Researcher: The site on SdhE, an FAD assembly factor from unclassified Pelagibacteraceae, mixes hydrophobic side chains with charged ones. A binder has to cover the greasy parts without stripping water from a charge and leaving it unpartnered. Our starting design is an antibody Fv.

The target sequence: MALIQDRLKKIKYRCQTLGIKELDVIFSKIYQKLSNTHDIETLSLLEDLLKKETQYIFDIFFNEISQFEKEKYQKIIDLSK

The starting Fv: VH: EVKLHQSGAELVNPGASVKISCKAPGYINDNIFMEWVKQRPGHGLEWIGEIFPADGETNYNEKFKDKATFTADTSSNTAYMQLSSLTSDDSAVYYCAKGSALYWGQGTTVTVSS VL: DIELTQSPSSMYASLGERVTITCKASQDINNRLNWFQQKPGKSPKTLIYHSTNLKDGVPSRFSGSGSGQDYSLIISSLEFEDMGIYYCLQLYGDVSTFGGGTKLELK

A model of the two together, with the target as the first chain:
């Protein structure tokens, strides 16, 4: 419970440092949908994505991606819509 | 690399209008700003404005609010800019860009005949 | 509108020289600033986004720094292909604005 809330705060901070306004919009939507989550798997997937370079993160949402990446991040992509 | 494809060069009469298209492959999500930029020969870059296709909201530089009109067609992944009441001052290369200006189109030259 | 004052407007530099180009904003823009290179007859090319992030494919001799109102683009060791015009753009406000540009020429 406290661990999930601490993870969400760290996620929010990381998103604010990406510096691309489209990603601000996207992650605001994702964060709002996850604000009361107990879905640890999705939180871990989001944390994994946020370890990538900002341009990689942008490409996941807005450019064509490989089948592997699409399958891996599909849950996060769905939350961004 | 992601590339935006713009419509071809335009030679137009004073007082006419022109509509420039910008096709963006990889429109997986409508939550992306499409931006437009003007560059006259020998001059710097001027930001015209942007459109957010997800809700159709636009932001215009005040200088261009009565000159440019943005639209988007999400089904074809294409943004449009219409320039109206053309004068010689409108002769320029016009660029589209996306993703907080991370990716650019090749430019569209508009020449307003005298 | 947020004004960007870019300095210098033009400069000459030698190969291997360290080059610094500055961009000063009229207000705090919270690192929402990009740098671009433009070659004659070509589209602008994004070098740096969000003040310090190097775009993929851009040589590591390019870097960005700054915060608040004061930002810099740095070329650590100038190469021949770095000739061109450099622009900053702020993306903090609803209306974005470009700096006036810096023409970089080799001696």

Modeller: The structures and binding effects here are all predictions, and experiments might show something different. HC and LC mark the binder's heavy and light chains, each numbered sequentially rather than by an antibody scheme. At the start, HC loops lie against target Lys21, Glu22, Val25, Phe58 and Phe62, while the LC meets the target around Thr17 to Ile20, Asp24, Thr54 and Gln55.

Researcher: Is LC Leu91Asp likely to gain or lose affinity?

Modeller: Likely neither; predicted affinity holds. The leucine, in CDR-L3, has no lasting contact with the target, and the aspartate only grazes target Lys21, forming no salt bridge despite their opposite charges. The starting design remains the baseline.

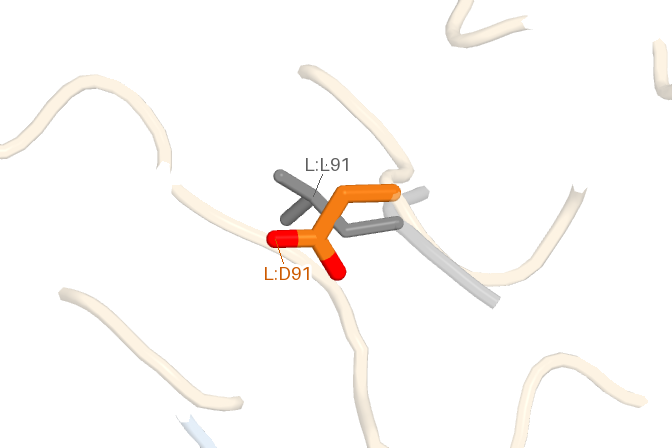
LC Leu91Asp is shown with the old side chain gray and the new one orange; target residues would be blue, but none is near enough to draw. Each close-up shows one of several predicted models, with close polar atoms joined by dashes; the text follows the consensus of the predictions, so the two can differ.

Researcher: Tell me if LC Thr52Ser compromises binding.

Modeller: No, predicted binding is intact. This CDR-L2 substitution keeps a hydroxyl and drops a methyl group, and neither residue engages the target steadily. The baseline stays.

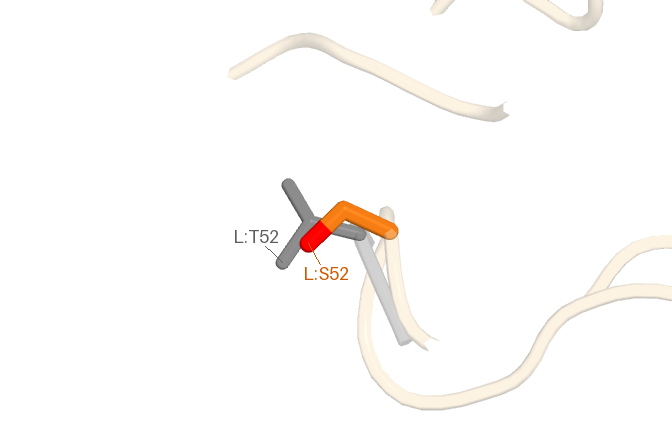
LC Thr52Ser is shown, with no target residue close enough to draw.

Researcher: Suppose HC Ile28Thr + Pro53Ala were introduced. What would happen to binding?

Modeller: It is predicted to improve greatly. In CDR-H1, HC Ile28 rests against target Phe62 and Asn63, whereas the smaller, more polar threonine only brushes target Phe61 and Lys81. HC position 53, in CDR-H2, makes no regular contact either way. Elsewhere, HC Lys98 settles against target Phe58, and HC Glu35 no longer sits close to the like charge of target Glu22, though some other contacts are lost. The loops may seat more comfortably, but neither substitution can be credited alone. Both enter the baseline.

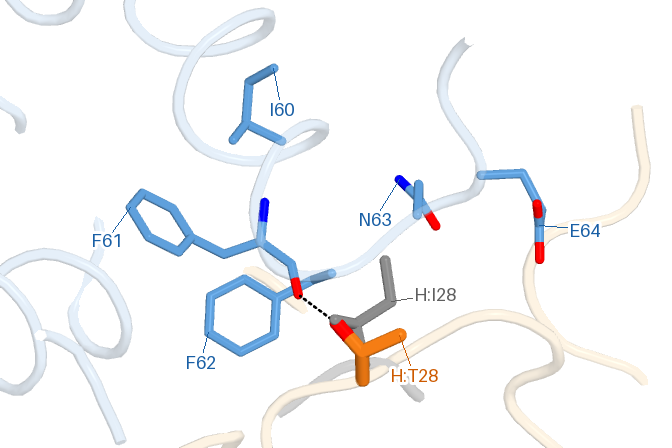
HC Ile28Thr is shown with target Ile60, Phe61, Phe62, Asn63 and Glu64.

Researcher: Describe the binding consequence of HC Ile32Val.

Modeller: None, by prediction. Valine is a carbon shorter, but it leans on target Glu22 and Phe62 just as isoleucine does. A branched hydrocarbon of either size seems to serve at this CDR-H1 position. The baseline keeps isoleucine.

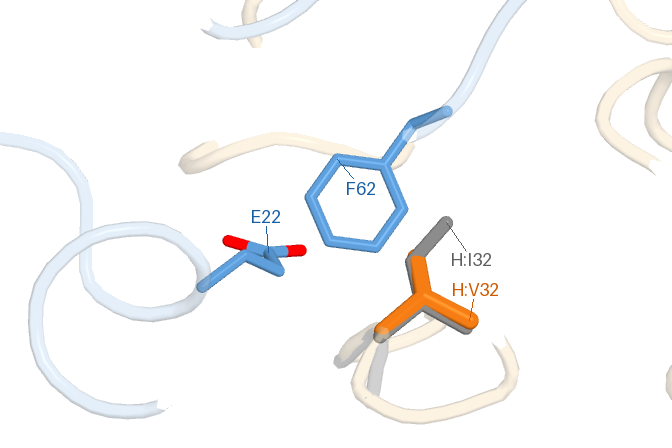
HC Ile32Val is shown with target Glu22 and Phe62.

Researcher: Does HC Thr28Val make this a better binder?

Modeller: No, it is predicted to be no different. Valine replaces the hydroxyl with a methyl in much the same shape, and like threonine it only skims target Phe61. That suggests the hydroxyl contributes little. Threonine stays.

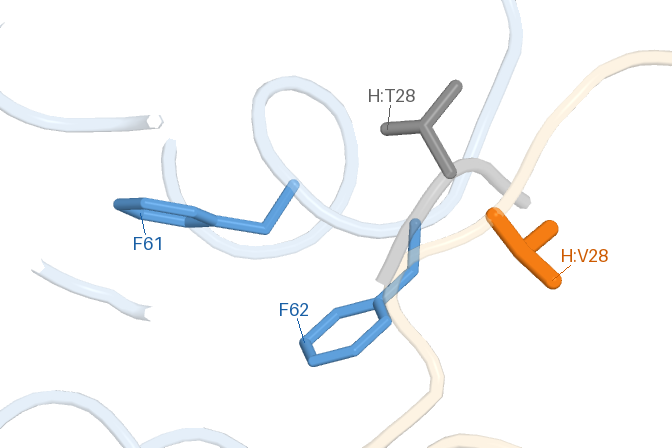
HC Thr28Val is shown with target Phe61 and Phe62.

Researcher: Assuming HC Gly26Asp + Phe52Leu were built, would it beat the baseline?

Modeller: Probably not; it is expected to fall short. The aspartate puts a negative charge near target Glu64, where the CDR-H1 glycine makes only glancing contact. In CDR-H2, leucine loses the phenylalanine's packing against target Val25. Repulsion, lost hydrophobic contact or both could be responsible, and neither substitution is kept.

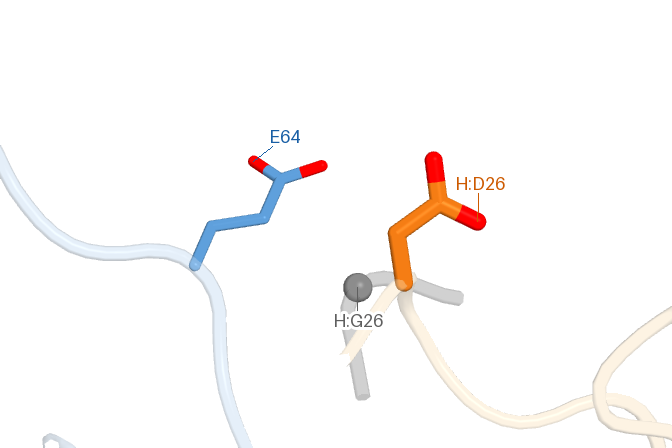
HC Gly26Asp is shown with target Glu64.

Researcher: Assess whether LC Asn53Glu is likely to gain or lose affinity.

Modeller: It is predicted to gain. The CDR-L2 asparagine lies at the fringe of target Leu18 and Thr54, and the glutamate has no stable partner on the target. HC Asn31 regains contact with target Ile26, but that also happens in rounds that bring no benefit, so the contacts don't explain this result. The substitution joins the baseline.

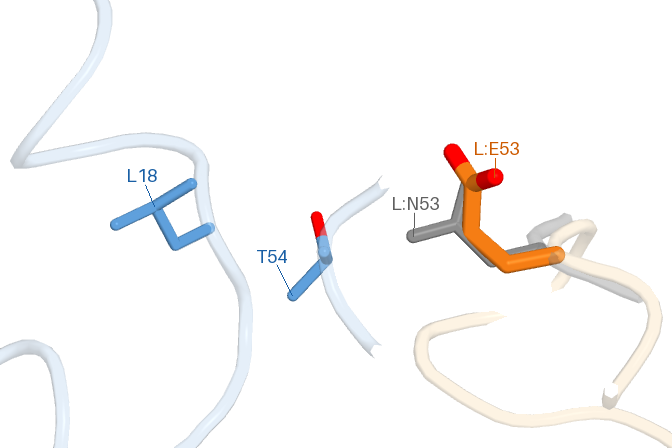
LC Asn53Glu is shown with target Leu18 and Thr54.

Researcher: Tell me whether HC Asn29Trp compromises binding.

Modeller: Yes, modelled binding is compromised. The CDR-H1 asparagine lies against target Phe62 and hydrogen-bonds to target Ser80; tryptophan does neither. Nearby, HC Asn31 gains target Phe62 but lets go of target Val25 and the Ser80 backbone. The bulky ring probably cannot fit where the small amide sits, so the loop shifts. Asparagine stays.

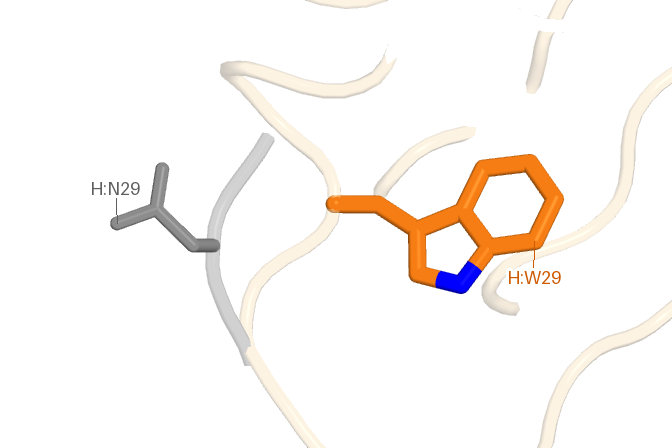
HC Asn29Trp is shown with the old binder laid onto the new pose and no target residue close enough to draw.

Researcher: Suppose the binder carried HC Phe52Gln + Tyr103Arg. What would happen?

Modeller: Predicted binding would weaken sharply. Glutamine hardly reaches target Val25, which the phenylalanine covers. In CDR-H3, the tyrosine hydrogen-bonds to target Gln55 and Asp59 while resting on target Phe58. Arginine trades all that for a salt bridge to Asp59, and HC Leu102 also comes off Phe58. Two aromatic rings go at once, so this round cannot divide the blame. The baseline is unchanged.

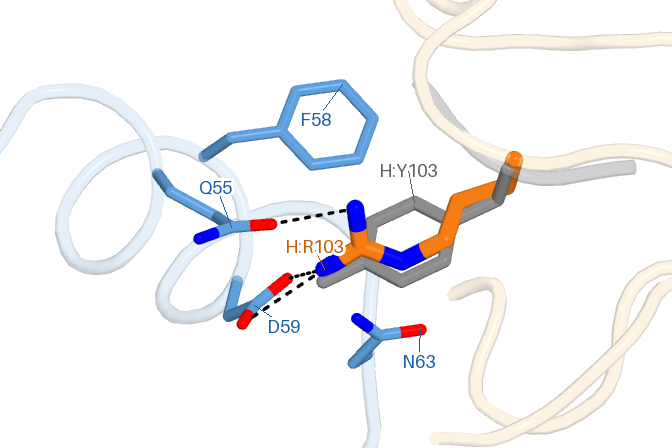
HC Tyr103Arg is shown with target Gln55, Phe58, Asp59 and Asn63.

Researcher: Describe briefly the binding consequence of HC Asn29Phe + Gly99Asn.

Modeller: A steep predicted decline. Like tryptophan, phenylalanine at HC position 29 gives up target Phe62 and Ser80. In CDR-H3, the new asparagine keeps glycine's backbone hydrogen bond to target Glu22, adds side-chain bonding to it, and presses against target Glu22 and Phe58. Those additions do not rescue the pair, and whether they help or crowd the site is unresolved. Neither substitution is carried forward.

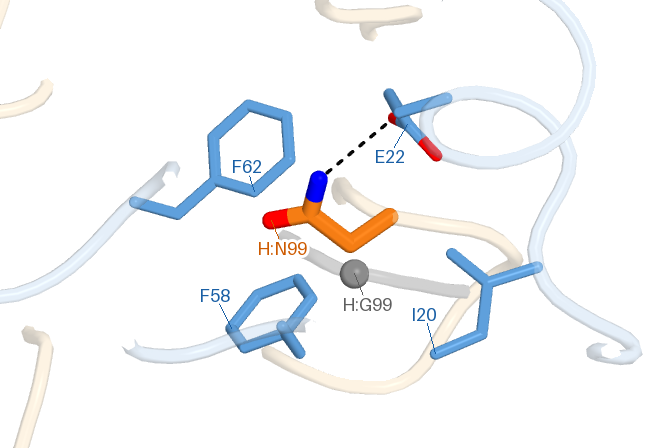
HC Gly99Asn is shown with target Ile20, Glu22, Phe58 and Phe62.

Researcher: Does HC Leu102Arg make this a better binder?

Modeller: No, a far worse one in the predictions. The CDR-H3 leucine sits against target Gln55 and Phe58. Arginine reaches target Ile20 and hydrogen-bonds to Gln55 but leaves Phe58, and HC Asn29 loses its hold on target Phe62 and Ser80. A charged side chain appears to be a poor replacement for a hydrocarbon beside that aromatic ring. Leucine stays.

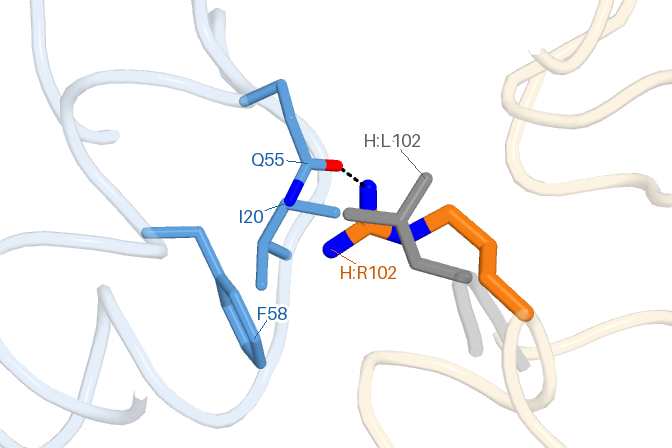
HC Leu102Arg is shown with target Ile20, Gln55 and Phe58.

Researcher: If HC Ile32Thr were built, would it beat the baseline?

Modeller: Probably not; its computed binding falls short. Threonine still touches target Phe62 and swaps packing against target Glu22 for a hydrogen bond, while neighbouring HC Phe33 loses target Val25. Since the similarly shaped valine is tolerated, polarity is the likely problem: the new bond may not repay the cost of taking a hydroxyl out of water. The baseline stands.

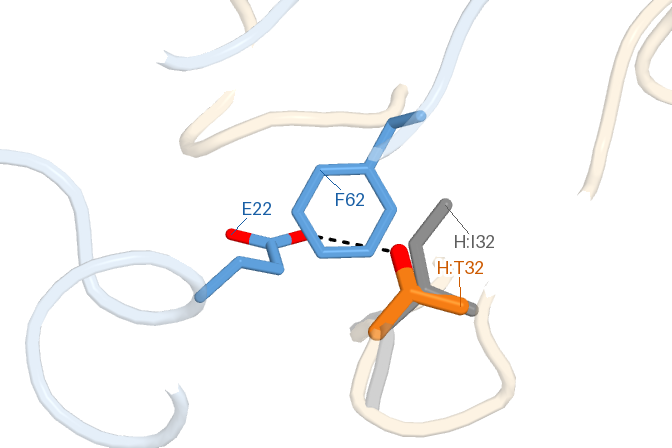
HC Ile32Thr is shown with target Glu22 and Phe62.

Researcher: Is HC Ile32Arg likely to gain or lose affinity?

Modeller: It is predicted to lose a great deal. The complex has no reliable modelled arrangement, so I can't describe new contacts. Arginine might seem a natural partner for target Glu22, but it is plausibly too long and polar for the space isoleucine fills beside target Glu22 and Phe62. It is not kept.

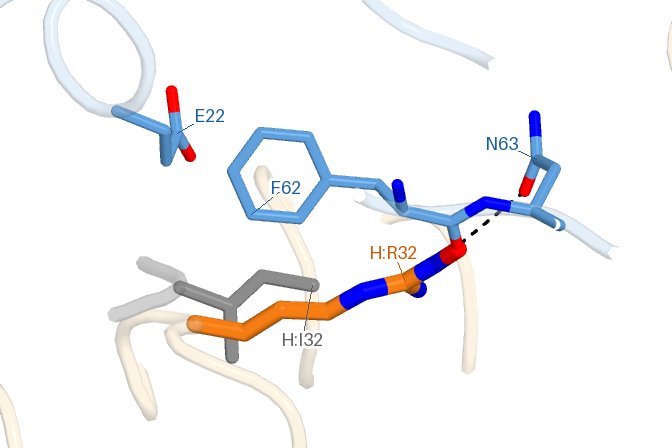
HC Ile32Arg is shown with target Glu22, Phe62 and Asn63.

Researcher: Tell me if HC Thr28Arg + Lys98Arg compromises binding.

Modeller: Yes, severely, according to the prediction. Where threonine makes scant contact, HC Arg28 hydrogen-bonds to the backbone of target Asp59, Ile60 and Asn63 and lies along target Phe61 and Ile65. In CDR-H3, however, HC Arg98 loses the lysine's packing against target Phe58 and its hydrogen bonds to target Asn63 and the Phe62 backbone. Keeping the charge does not keep the contacts here, though either substitution could be at fault. Both are dropped.

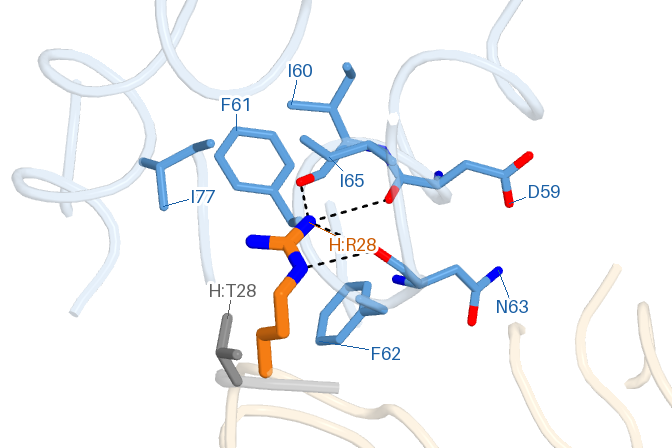
HC Thr28Arg is shown with target Asp59 through Asn63, Ile65 and Ile77.

Researcher: Suppose HC Ile32Pro were introduced. What would happen to binding?

Modeller: It is expected to weaken drastically. Again no trustworthy placement emerges, so what becomes of the contacts with target Glu22 and Phe62 is unknown. Proline is nonpolar, but it restricts the backbone and lacks an amide hydrogen, which may distort CDR-H1. Isoleucine remains.

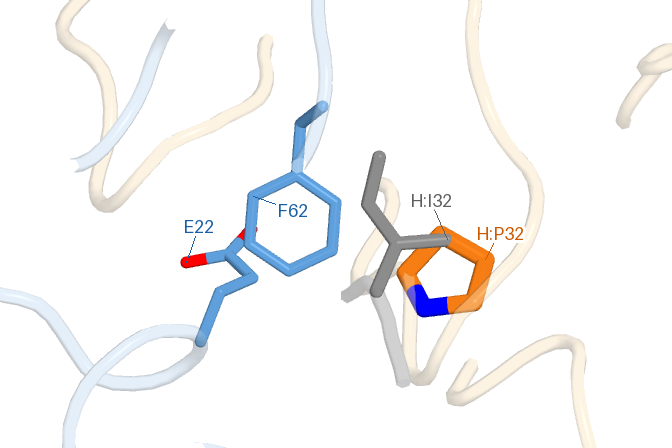
HC Ile32Pro is shown with target Glu22 and Phe62.

Researcher: Sum up the binding consequence of HC Ser100Gly.

Modeller: A large predicted decline. The CDR-H3 serine nestles against target Ile20 and hydrogen-bonds to the backbone of target Lys21, while glycine merely brushes target Ile20 and Glu22. LC Glu53 gains hydrogen bonds to target Thr54, but HC Asn31 slips off target Val25 and Ile26. Removing even this small side chain may both cost contact and loosen the loop. Serine stays.

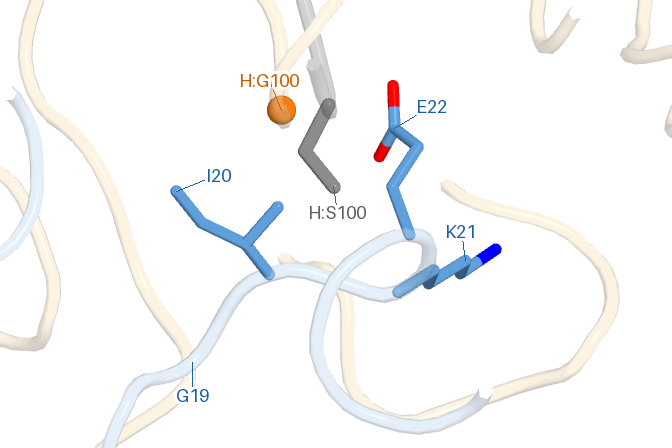
HC Ser100Gly is shown with target Gly19, Ile20, Lys21 and Glu22.

Researcher: Does HC Tyr103Arg on its own make a better binder?

Modeller: No, it is predicted to be much worse. Arginine forms a salt bridge with target Asp59 and a hydrogen bond to target Asn63, but it forfeits the tyrosine's contacts with target Gln55 and Phe58. HC Lys98 leaves Phe58 too. So this substitution is damaging even with HC Phe52 in place, probably because an ion pair cannot replace the packing around the ring. The baseline keeps tyrosine.

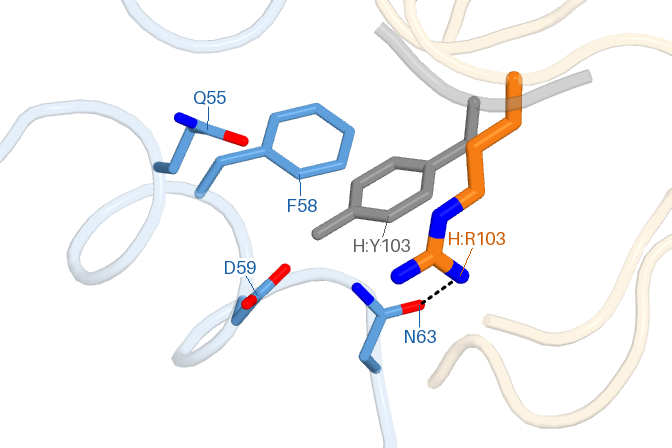
HC Tyr103Arg alone is shown with target Gln55, Phe58, Asp59 and Asn63.

Researcher: Which design comes out best overall?

Modeller: The one carrying HC Ile28Thr + Pro53Ala and LC Asn53Glu. It is predicted to bind far better than the start, and its interface is modelled with confidence. None of the new side chains makes a firm target contact, so their benefit may be indirect.

Its sequence: VH: EVKLHQSGAELVNPGASVKISCKAPGYTNDNIFMEWVKQRPGHGLEWIGEIFAADGETNYNEKFKDKATFTADTSSNTAYMQLSSLTSDDSAVYYCAKGSALYWGQGTTVTVSS VL: DIELTQSPSSMYASLGERVTITCKASQDINNRLNWFQQKPGKSPKTLIYHSTELKDGVPSRFSGSGSGQDYSLIISSLEFEDMGIYYCLQLYGDVSTFGGGTKLELK

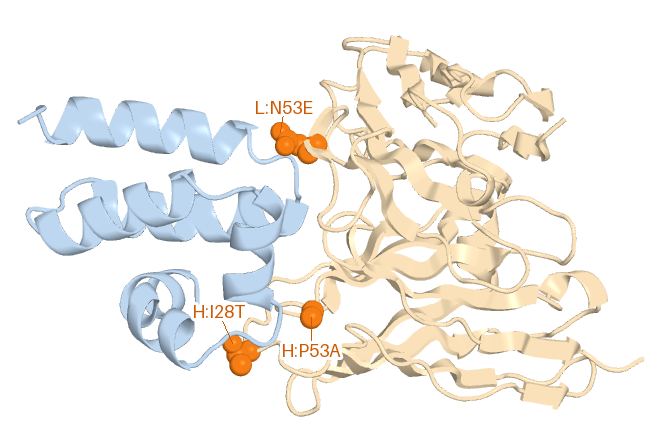
The whole final complex is shown with the target pale blue, the binder pale orange and the side chains that differ from the start as orange spheres.

Researcher: What does this target want from a binder?

Modeller: The predictions favor close packing around target Phe58 and Phe62. That means an aromatic ring that can also hydrogen-bond at HC position 103, a hydrophobic leucine at HC 102, and isoleucine or valine at HC 32. They also favor small polar residues where hydrogen bonds are within reach: HC Asn29 for target Ser80, and HC Ser100 for the target Lys21 backbone.

HC Lys98, Gly99 and Phe52 look worth keeping, though they change only in paired substitutions. The salt bridges from HC Glu50 to target Lys21 and from LC Arg32 to target Asp24 are present at both start and finish but go untested. At the edge, threonine or valine suits HC 28, and glutamate is preferred to asparagine at LC 53.

The predictions disfavor arginine at HC 32, 102 or 103, threonine or proline at HC 32, bulky rings at HC 29, glycine at HC 100, and possibly an acid beside target Glu64. On this surface, a new hydrogen bond or salt bridge is not expected to pay for the packing it displaces.